Mutations in a minibinder designed against a Roseovarius DUF4376 protein

The site on this DUF4376 domain-containing protein, from an unclassified Roseovarius, poses a mixed chemical problem. Its largely helical surface places aliphatic and aromatic residues among arginines, lysines and amides, so a binder must cover nonpolar patches without stranding polar groups. All structures were models, and every statement about binding came from computation rather than measurement.

Target sequence: MTLYKNVNGERVEMSAAEEQALRDEWALEPVPTSGDVNRERDRRLNAGVTVNVTGYGDIPVQGGPGDQINMLALGSTAQELIGAGVTAAVVPFRDAVNTMHDLTPEQVAEMVRKAKEAASAIYATSWAMKDGTGDFSGGIPSDFTADTHWP

Starting design: MSEDDESRRRFLEALREQLQELIEQAEQLLEEAEDDDDDDEIREDIIDMLLWFLENLLDDVDDALKDGDGDDYMVEYIAKAREFLNKLSN

A model of the two together, with the target as the first chain:
């Protein structure tokens, strides 16, 4: 395929050297995009996190975006119950491995906060990659999926 | 720009506008909660988490506008966030 370039409004055939330089550029491995980082972020969020709830124990929780809004709704329920003076373990919660827990409203609030803290660390890494801040001043690294970059 | 690209861009810009409106509402709700003499740190935390969630979605919409790489899952999350914000405002 013969390649052309625009020179002062005229279509000019590329030299063999210019064509080879362009083809070498095309053969370079794809540069990761913000979308690629966001997909890796979501994969790590969906892997979930185990949070320790004071006075109760460890609970594996799902962390994907859909899980985040559901956790906020549960936290809102807990807030209402705390306002109503409820201290008993009356809030059922099904965890990431389908184990049922009965939690106090305060335990739910703690679980929600800790789940958000874990998710926030993952988002912060994704933002640093996309914005070129911190360790990522060179932009999104080609090995952006390596565990060493993520919390 | 193709017709599909233009339609997709208008769709994403509409989502961004909706998110900005929801963010403004959440910010107002947080300000009201912070001004309340009640020491309800959990309610403030919940509103702050909603704001954090909305801002994450807005960032994803902005990335999609730049990359051309967005998808429809954001519509569902925006709808859920709006429903939740309405409940918090009551």
């Amino acid at each position: 395929m013969t390649l052309y370039k625009n020179v002062n409004g005229e279509r000019v055939e590329m030299s063999a050297a210019e064509e080879q330089a362009l083809r070498d550029e095309w053969a370079l491995e794809p540069v990761p995009t913000s979308g690629d980082v966001n997909r890796e972020r979501d994969r790590r969020l969906n892997a979930g996190v185990t949070v320790n709830v004071t006075g109760y124990g460890d609970i594996p929780v799902q962390g994907g975006p859909g899980d985040q809004i559901n956790m906020l709704a549960l936290g809102s329920t807990a807030q209402e119950l705390i306002g109503a003076g409820v201290t008993a373990a009356v809030v059922p919660f099904r965890d990431a491995v389908n184990t049922m827990h009965d939690l106090t409203p305060e335990q739910v609030a703690e679980m929600v906060r800790k789940a958000k803290e874990a998710a926030s660390a993952i988002y912060a890494t994704s933002w640093a990659m996309k914005d070129g801040t911190g360790d990522f001043s060179g932009g999104i690294p080609s090995d952006f999926t390596a565990d060493t970059h993520w919390p | 720009m193709s017709e599909d690209d233009e339609s997709r861009r208008r769709f994403l810009e509409a989502l961004r506008e909706q998110l900005q409106e929801l963010i403004e509402q959440a910010e107002q709700l947080l300000e009201e909660a912070e001004d309340d003499d009640d020491d309800d740190e959990i309610r403030e935390d919940i509103i702050d988490m909603l704001l954090w969630f909305l801002e994450n979605l807005l960032d994803d919409v902005d990335d999609a506008l730049k990359d051309g790489d967005g998808d429809d899952y954001m519509v569902e999350y925006i709808a859920k966030a709006r429903e939740f914000l309405n409940k918090l405002s009551n």

The 90-residue binder laid its second helix along the site, with its third helix alongside. Each trial was compared with the reference, the best design so far, initially the starting design. Below, mutated residues belong to the binder and their contact partners to the target.

Trial 1 combined L50N, D60S, D63A and Y77F. Leu50 had grazed Ile69 and Leu72, Asp60 and Asp63 had hydrogen-bonded to Asn38 and paired with Arg41 and Lys130, respectively, and Tyr77 had rested on Pro65 and Gly66. Predicted affinity decreased sharply. No reliable binding arrangement emerged, so new contacts could not be assigned, although removing carboxylates that faced positive charges was a plausible cause.

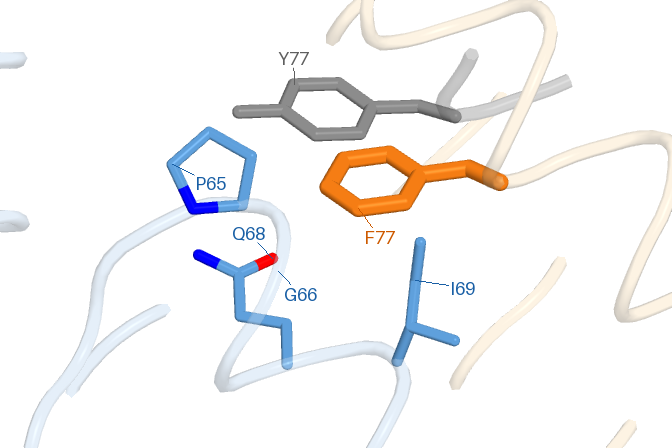
Y77F is shown near Pro65, Gly66 and Ile69, with the old side chain gray, the new one orange and target residues blue. The close-ups each come from a single predicted structure, whose polar contacts are dashed; the text follows the consensus of the predictions, so the two can differ.

Trial 2 introduced R43F, W52M, F53L and N56Q along the second helix. Arg43 had touched Gln79; Trp52 had spanned Gln68, Lys116, Ala119, Ser120 and Tyr123; Phe53 had covered Pro65, Gln68 and Ile69; and Asn56 had met Tyr123 and Trp127. The variant was a poorer predicted binder. Gln56 hydrogen-bonded to Tyr123 but left Trp127, and neither Met52 nor Leu53 reached Gln68, suggesting that the smaller side chains covered the center less well.

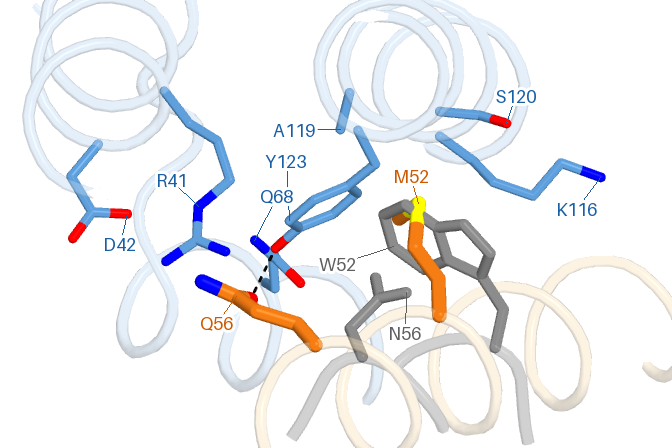
W52M and N56Q are shown with the target's Arg41, Gln68, Lys116 and Tyr123.

Trial 3 made M49F, F53V, D67E and F84M. Met49 had lain against Leu72, Val112, Arg113 and Lys116, Phe53 against Pro65, Gln68 and Ile69, and third-helix Phe84 against Leu72, Ala73 and Ser76, while Asp67 had hydrogen-bonded to the Gly35 backbone. The set was predicted to be tolerated, with little change, and was not retained. Phe49 extended to Gln68 and Met71, and Glu67 added hydrogen bonding to Ser34, perhaps compensating for Val53, which touched only Leu72.

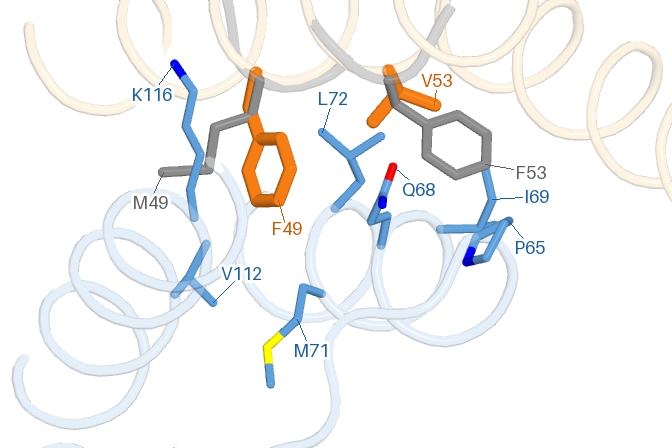
M49F and F53V are shown among the target's Gln68, Ile69, Met71 and Leu72.

Trial 4 comprised I42V, M49I, W52V and Y73E. Ile42 had contacted Gln79 and Ile82, Met49 and Trp52 had flanked Lys116, and Tyr73, in a loop, had brushed Arg41 and Asp42. These mutations were predicted to diminish binding greatly. Val52 retained only Tyr123, and Ile49 lost Val112 and Arg113. Short, branched side chains probably could not span the surface that the originals had covered.

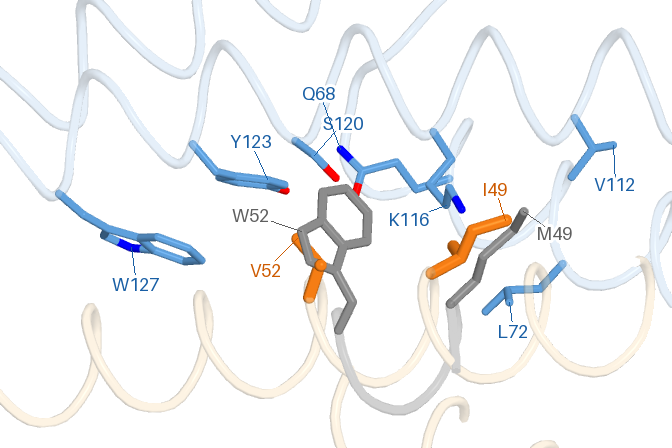
W52V and M49I are shown beside the target's Leu72, Val112, Lys116 and Tyr123.

Trial 5 paired W52Y with A81M. Trp52 had stretched from Gln68 to Tyr123, whereas Ala81 on the third helix had scarcely reached Ile69. The pair was predicted to be highly damaging. Tyr52 hydrogen-bonded to Ser120 but gave up Gln68 and Ala119, and Met81 met Ile69 and Leu72. A single ring may have been an inadequate substitute for the broad indole, though crowding by Met81 could not be excluded.

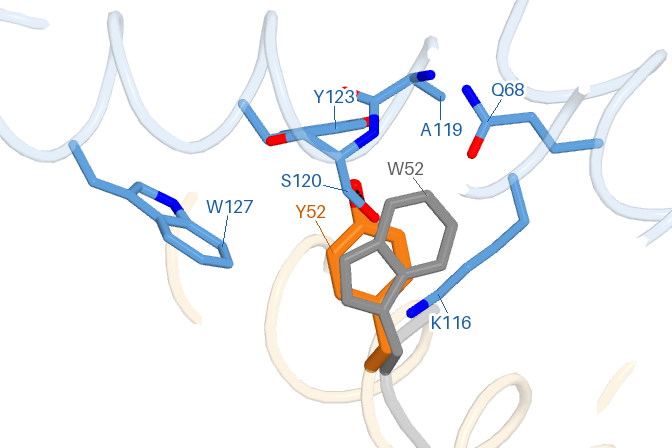
W52Y is shown with the target's Gln68, Ala119, Ser120 and Tyr123.

Trial 6 tested F53L, D63L, Y73Q and F84Y. Phe53 and Phe84 had covered the stretch from Pro65 to Ser76, Asp63 had engaged Ser34, Asn38 and Lys130, and Tyr73 had been marginal. The result was a much poorer predicted binder. Its placement was too uncertain to interpret, but leucine at position 63 could not have supplied the hydrogen bond or salt bridge of aspartate.

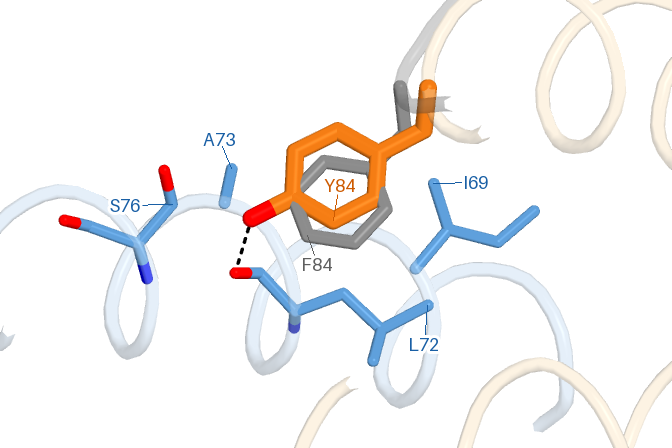
F84Y is shown near the target's Ile69, Leu72, Ala73 and Ser76.

In trial 7, W52H, D63I, D67S and F84Y replaced the indole beside Lys116, the carboxylates facing Lys130 and Gly35, and the phenyl ring over Leu72. Predicted affinity decreased steeply. His52 hydrogen-bonded to Ser120 but lost Gln68, Lys116 and Ala119; Ile63 kept only Ser34, Tyr84 kept only Ala73, and Ser67 had no lasting partner. Both nonpolar coverage and polar anchoring appeared to suffer.

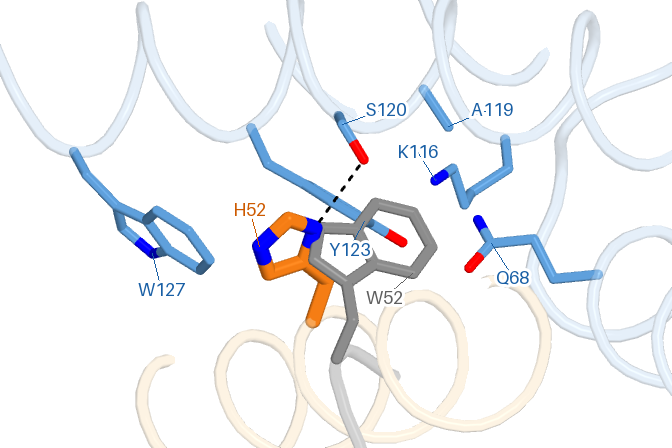
W52H is shown among the target's Lys116, Ser120, Tyr123 and Trp127.

Trial 8 applied I42H, M49Y, F53M and D67S. The original residues had touched Gln79 and Ile82, the patch around Val112, the patch around Ile69, and the Gly35 backbone, respectively. The combination was predicted to diminish binding. His42 preserved the isoleucine's partners, but Tyr49 lost Arg113, Met53 exchanged Pro65 for Leu72, and Ser67 disengaged. Binder Asp40 also lost its hydrogen bond to Gln79, so several small losses may have accumulated.

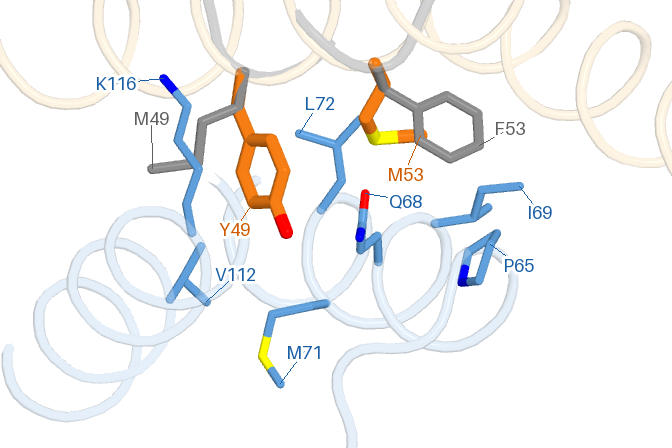
M49Y and F53M are shown with the target's Pro65, Ile69, Leu72 and Val112.

Trial 9 brought together D40A, R43K, D60Q and F84Y. Asp40, in a loop, and Arg43 had both engaged Gln79, Asp60 had bonded to Asn38 and Arg41, and Phe84 had lain over Leu72 and Ala73. A large decrease in predicted affinity followed. As in trial 1, which also neutralized position 60, the model found no dependable complex. This suggested a role for the Arg41 salt bridge without isolating it.

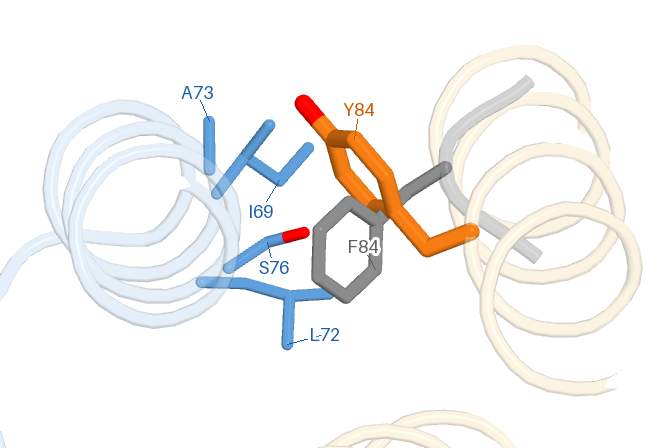
F84Y is shown against the target's Leu72, Ala73 and Ser76.

Trial 10 was limited to D63E and F84Y, which lengthened the aspartate facing Asn38 and Lys130 and added a hydroxyl to the ring on Leu72, Ala73 and Ser76. This was predicted to be damaging. Tyr84 kept its partners and hydrogen-bonded to the Leu72 backbone. Glu63 retained the salt bridge but lost Asn38, and binder Asp67 released Gly35, so side-chain length may have mattered as well as charge.

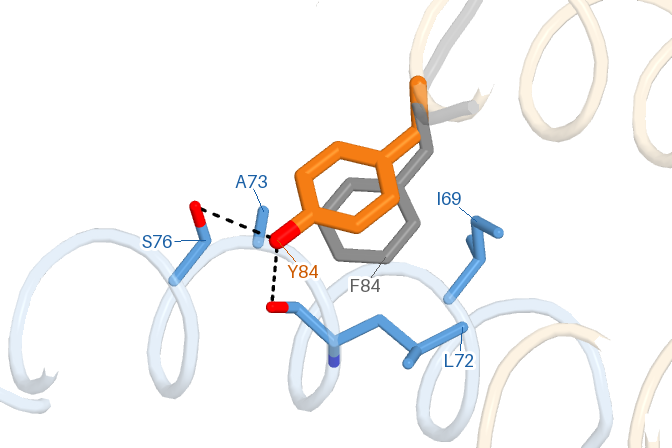
F84Y is shown alongside the target's Ile69, Leu72, Ala73 and Ser76.

Trial 11 introduced I42K, M49E, L50M and F53L. Ile42 had met Gln79 and Ile82, Met49 had reached Val112 and Arg113, Leu50 had skirted Leu72, and Phe53 had covered Pro65 through Ile69. The design was a far poorer predicted binder. Lys42 lost Ile82, Leu53 lost Pro65, and Glu49 touched Leu72 and Lys116 without forming a salt bridge. Placing charges in partly nonpolar surroundings probably carried an uncompensated desolvation cost.

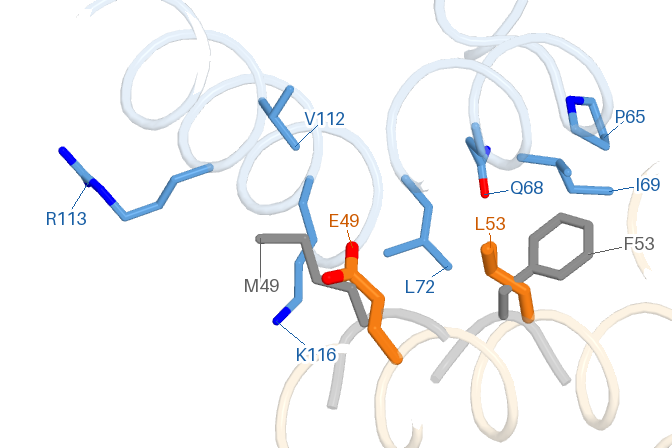
F53L and M49E are shown with the target's Pro65, Leu72, Val112 and Lys116.

Trial 12 paired I42F, at the residue touching Gln79 and Ile82, with K80M, at a third-helix lysine lying against Ile69. Predicted affinity increased, and this design became the reference. Phe42 left Ile82 but spread across Gly75, Gln79, Ala109 and Arg113, Met80 covered Gly66 as well as Ile69, and binder Asp45 formed a salt bridge with Arg113. The ring probably filled room left by the small glycine and alanine, while methionine removed a charge from a nonpolar contact. Their contributions were not separated.

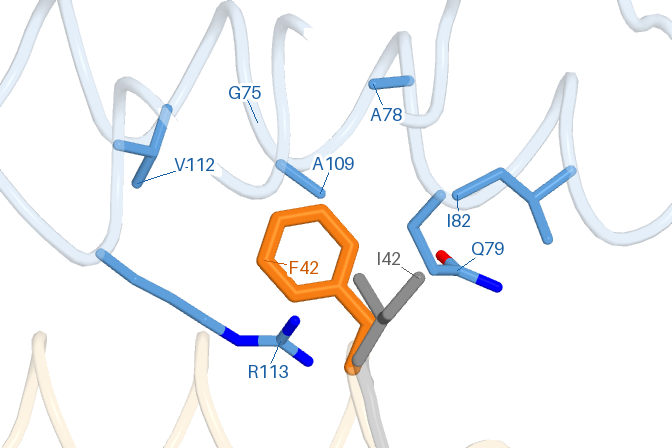
I42F is shown among the target's Gly75, Gln79, Ala109 and Arg113.

Trial 13 made F53L and Y77F in the new reference, altering the rings that shared Pro65 and also touched Gln68 and Ile69 or Gly66. The pair was predicted to be severely damaging. Leu53 contacted Gln68 and Leu72, and Phe77 shifted to Ile69, leaving neither on Pro65. Aromatic faces suit proline rings, so uncovering Pro65 was a plausible cause, although trial 3 had tolerated valine at position 53 with Tyr77 intact and other mutations present.

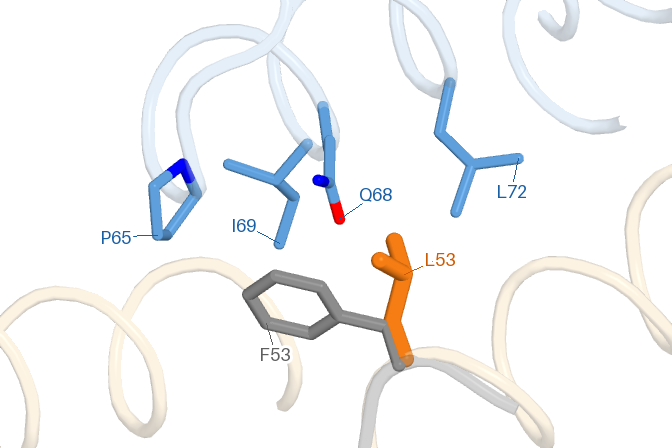
F53L is shown near the target's Pro65, Gln68, Ile69 and Leu72.

Trial 14 combined E41V and F42V. Glu41 had lacked a consistent partner, whereas Phe42 had bridged Gly75, Gln79, Ala109 and Arg113. Predicted affinity decreased. Val41 likewise stayed off the target, Val42 reached only Gln79, and binder Asp45 lost its salt bridge to Arg113. The loss of the ring was the likelier explanation, since position 41 made no contact in either form.

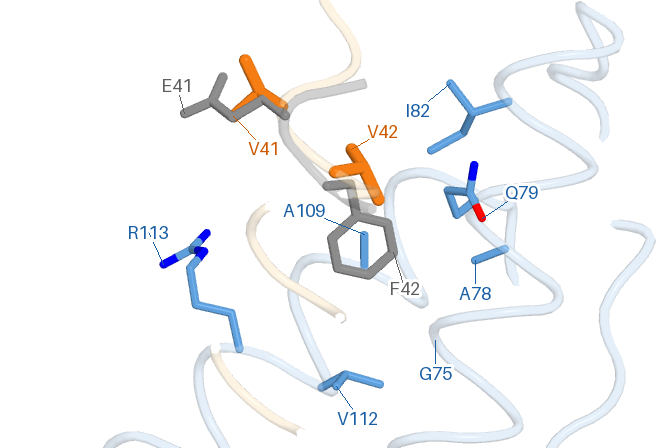
F42V and E41V are shown with the target's Gly75, Gln79, Ala109 and Arg113.

Trial 15 comprised D45E, I46L, D69L and Y73R. Asp45 had paired with Arg113, and Ile46 had rested on Gly75. In the loop, Asp69 had paired with Arg39 while lying near the like-charged Asp36, and Tyr73 had grazed Asp42. The set was predicted to boost binding and was carried forward as the reference. Glu45 maintained the salt bridge, Leu46 added Ser76, Leu69 only brushed Arg39, and Arg73 had no stable partner. Wider coverage and relief of the Asp36 repulsion may have helped, even though binder Asp71 now approached the target's Asp42.

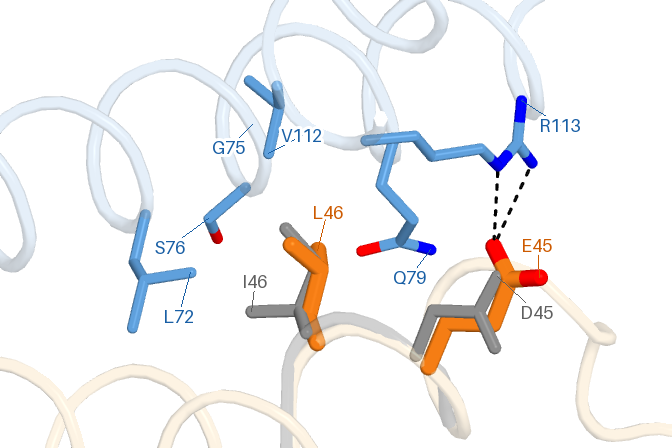
I46L and D45E are shown beside the target's Gly75, Ser76 and Arg113.

Trial 16 tested F42Q and L46I, at the ring between Gly75 and Ala109 and the leucine on Gly75 and Ser76. The variant was a poorer predicted binder. Ile46 kept both partners and added Leu72, but Gln42 touched only Gln79, and binder Asp40 lost its hydrogen bond there. As with valine, the contacts pointed to incomplete filling of the space occupied by phenylalanine.

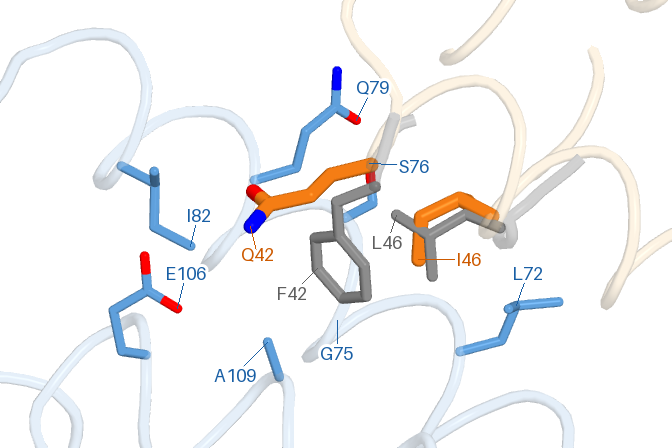
L46I and F42Q are shown with the target's Leu72, Gly75, Gln79 and Ala109.

Trial 17 introduced N56L and D67L, replacing the amide against Tyr123 and Trp127 and the carboxylate bonded to the Gly35 backbone. These mutations were predicted to diminish binding. Leu56 retained both aromatic partners, while Leu67 made only glancing contact with Gly35. The missing hydrogen bond may have contributed, but trial 12 had improved without it, so the contacts did not fully explain the result.

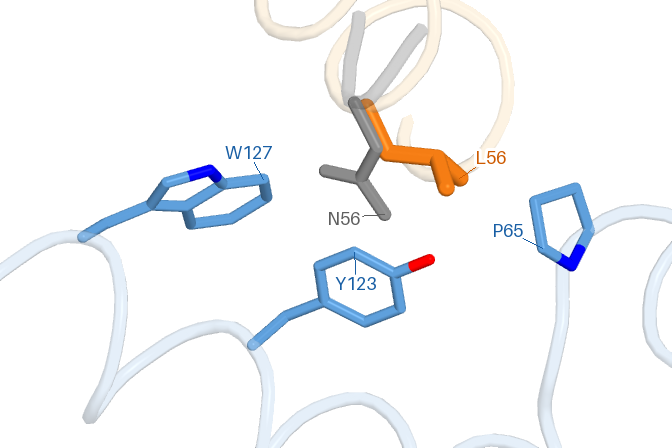
N56L is shown near the target's Pro65, Tyr123 and Trp127.

Trial 18 paired D59M with F84Q. In the reference, Asp59 had only skimmed Trp127, and Phe84 had covered Ile69, Leu72, Ala73 and Ser76. Predicted affinity was essentially unchanged, and the reference stood. Met59 lay against Trp127, and Gln84 kept all the ring's partners except Ser76. Either the effects offset each other or neither position strictly required its original side chain.

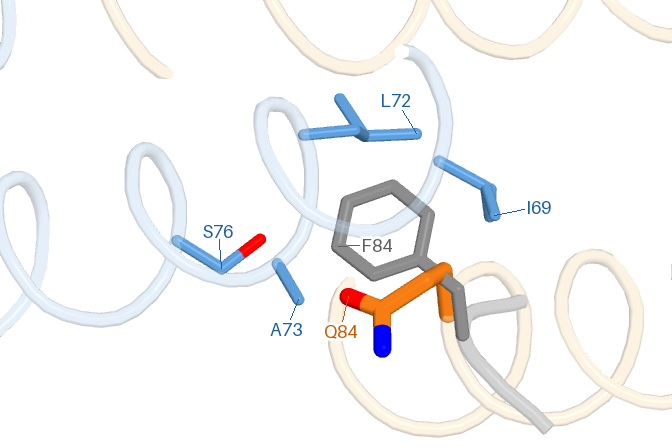
F84Q is shown with the target's Ile69, Leu72, Ala73 and Ser76.

The best predicted binder overall was the design from trial 15, which had a confidently modelled interface and carried I42F, D45E, I46L, D69L, Y73R and K80M.

Final design: MSEDDESRRRFLEALREQLQELIEQAEQLLEEAEDDDDDDEFREELIDMLLWFLENLLDDVDDALKDGLGDDRMVEYIAMAREFLNKLSN

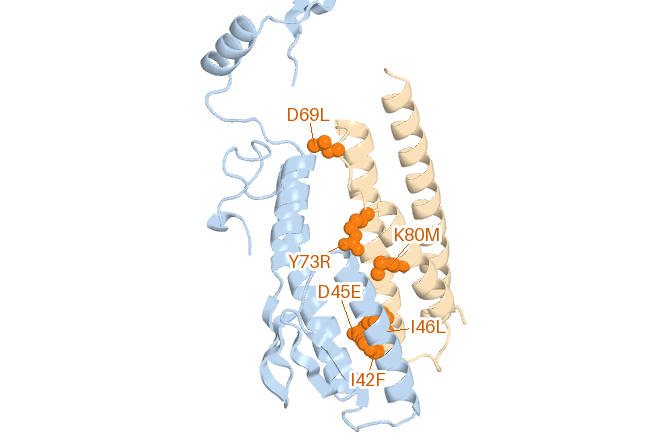
The whole final complex is shown with the target pale blue, the binder pale orange and side chains that differ from the start as orange spheres.

Because mutations were always grouped, the preferences at individual positions remained inferences. The predictions favored broad, largely nonpolar coverage from the binder's second helix: Phe42 between the target's Gly75 and Ala109, Leu46 over Gly75 and Ser76, methionine or possibly phenylalanine at position 49 against Leu72 and Val112, and Trp52 across Lys116 to Tyr123. Binder Phe53, Tyr77 and Met80 covered the target's Pro65 to Ile69, while position 84 appeared to accept phenylalanine, methionine or glutamine.

Around this core, the predictions favored carboxylates on the binder: Glu45 toward the target's Arg113, Asp60 toward Arg41, Asp63 toward Asn38 and Lys130, and either acidic residue at position 67 toward the Gly35 backbone. They disfavored designs that replaced Trp52, Asp60 or Asp63, put small or polar residues at position 42, charged position 49, or placed leucine at 53 or tyrosine at 84. New hydrogen bonds did not rescue predicted affinity in the designs that gave up Trp52.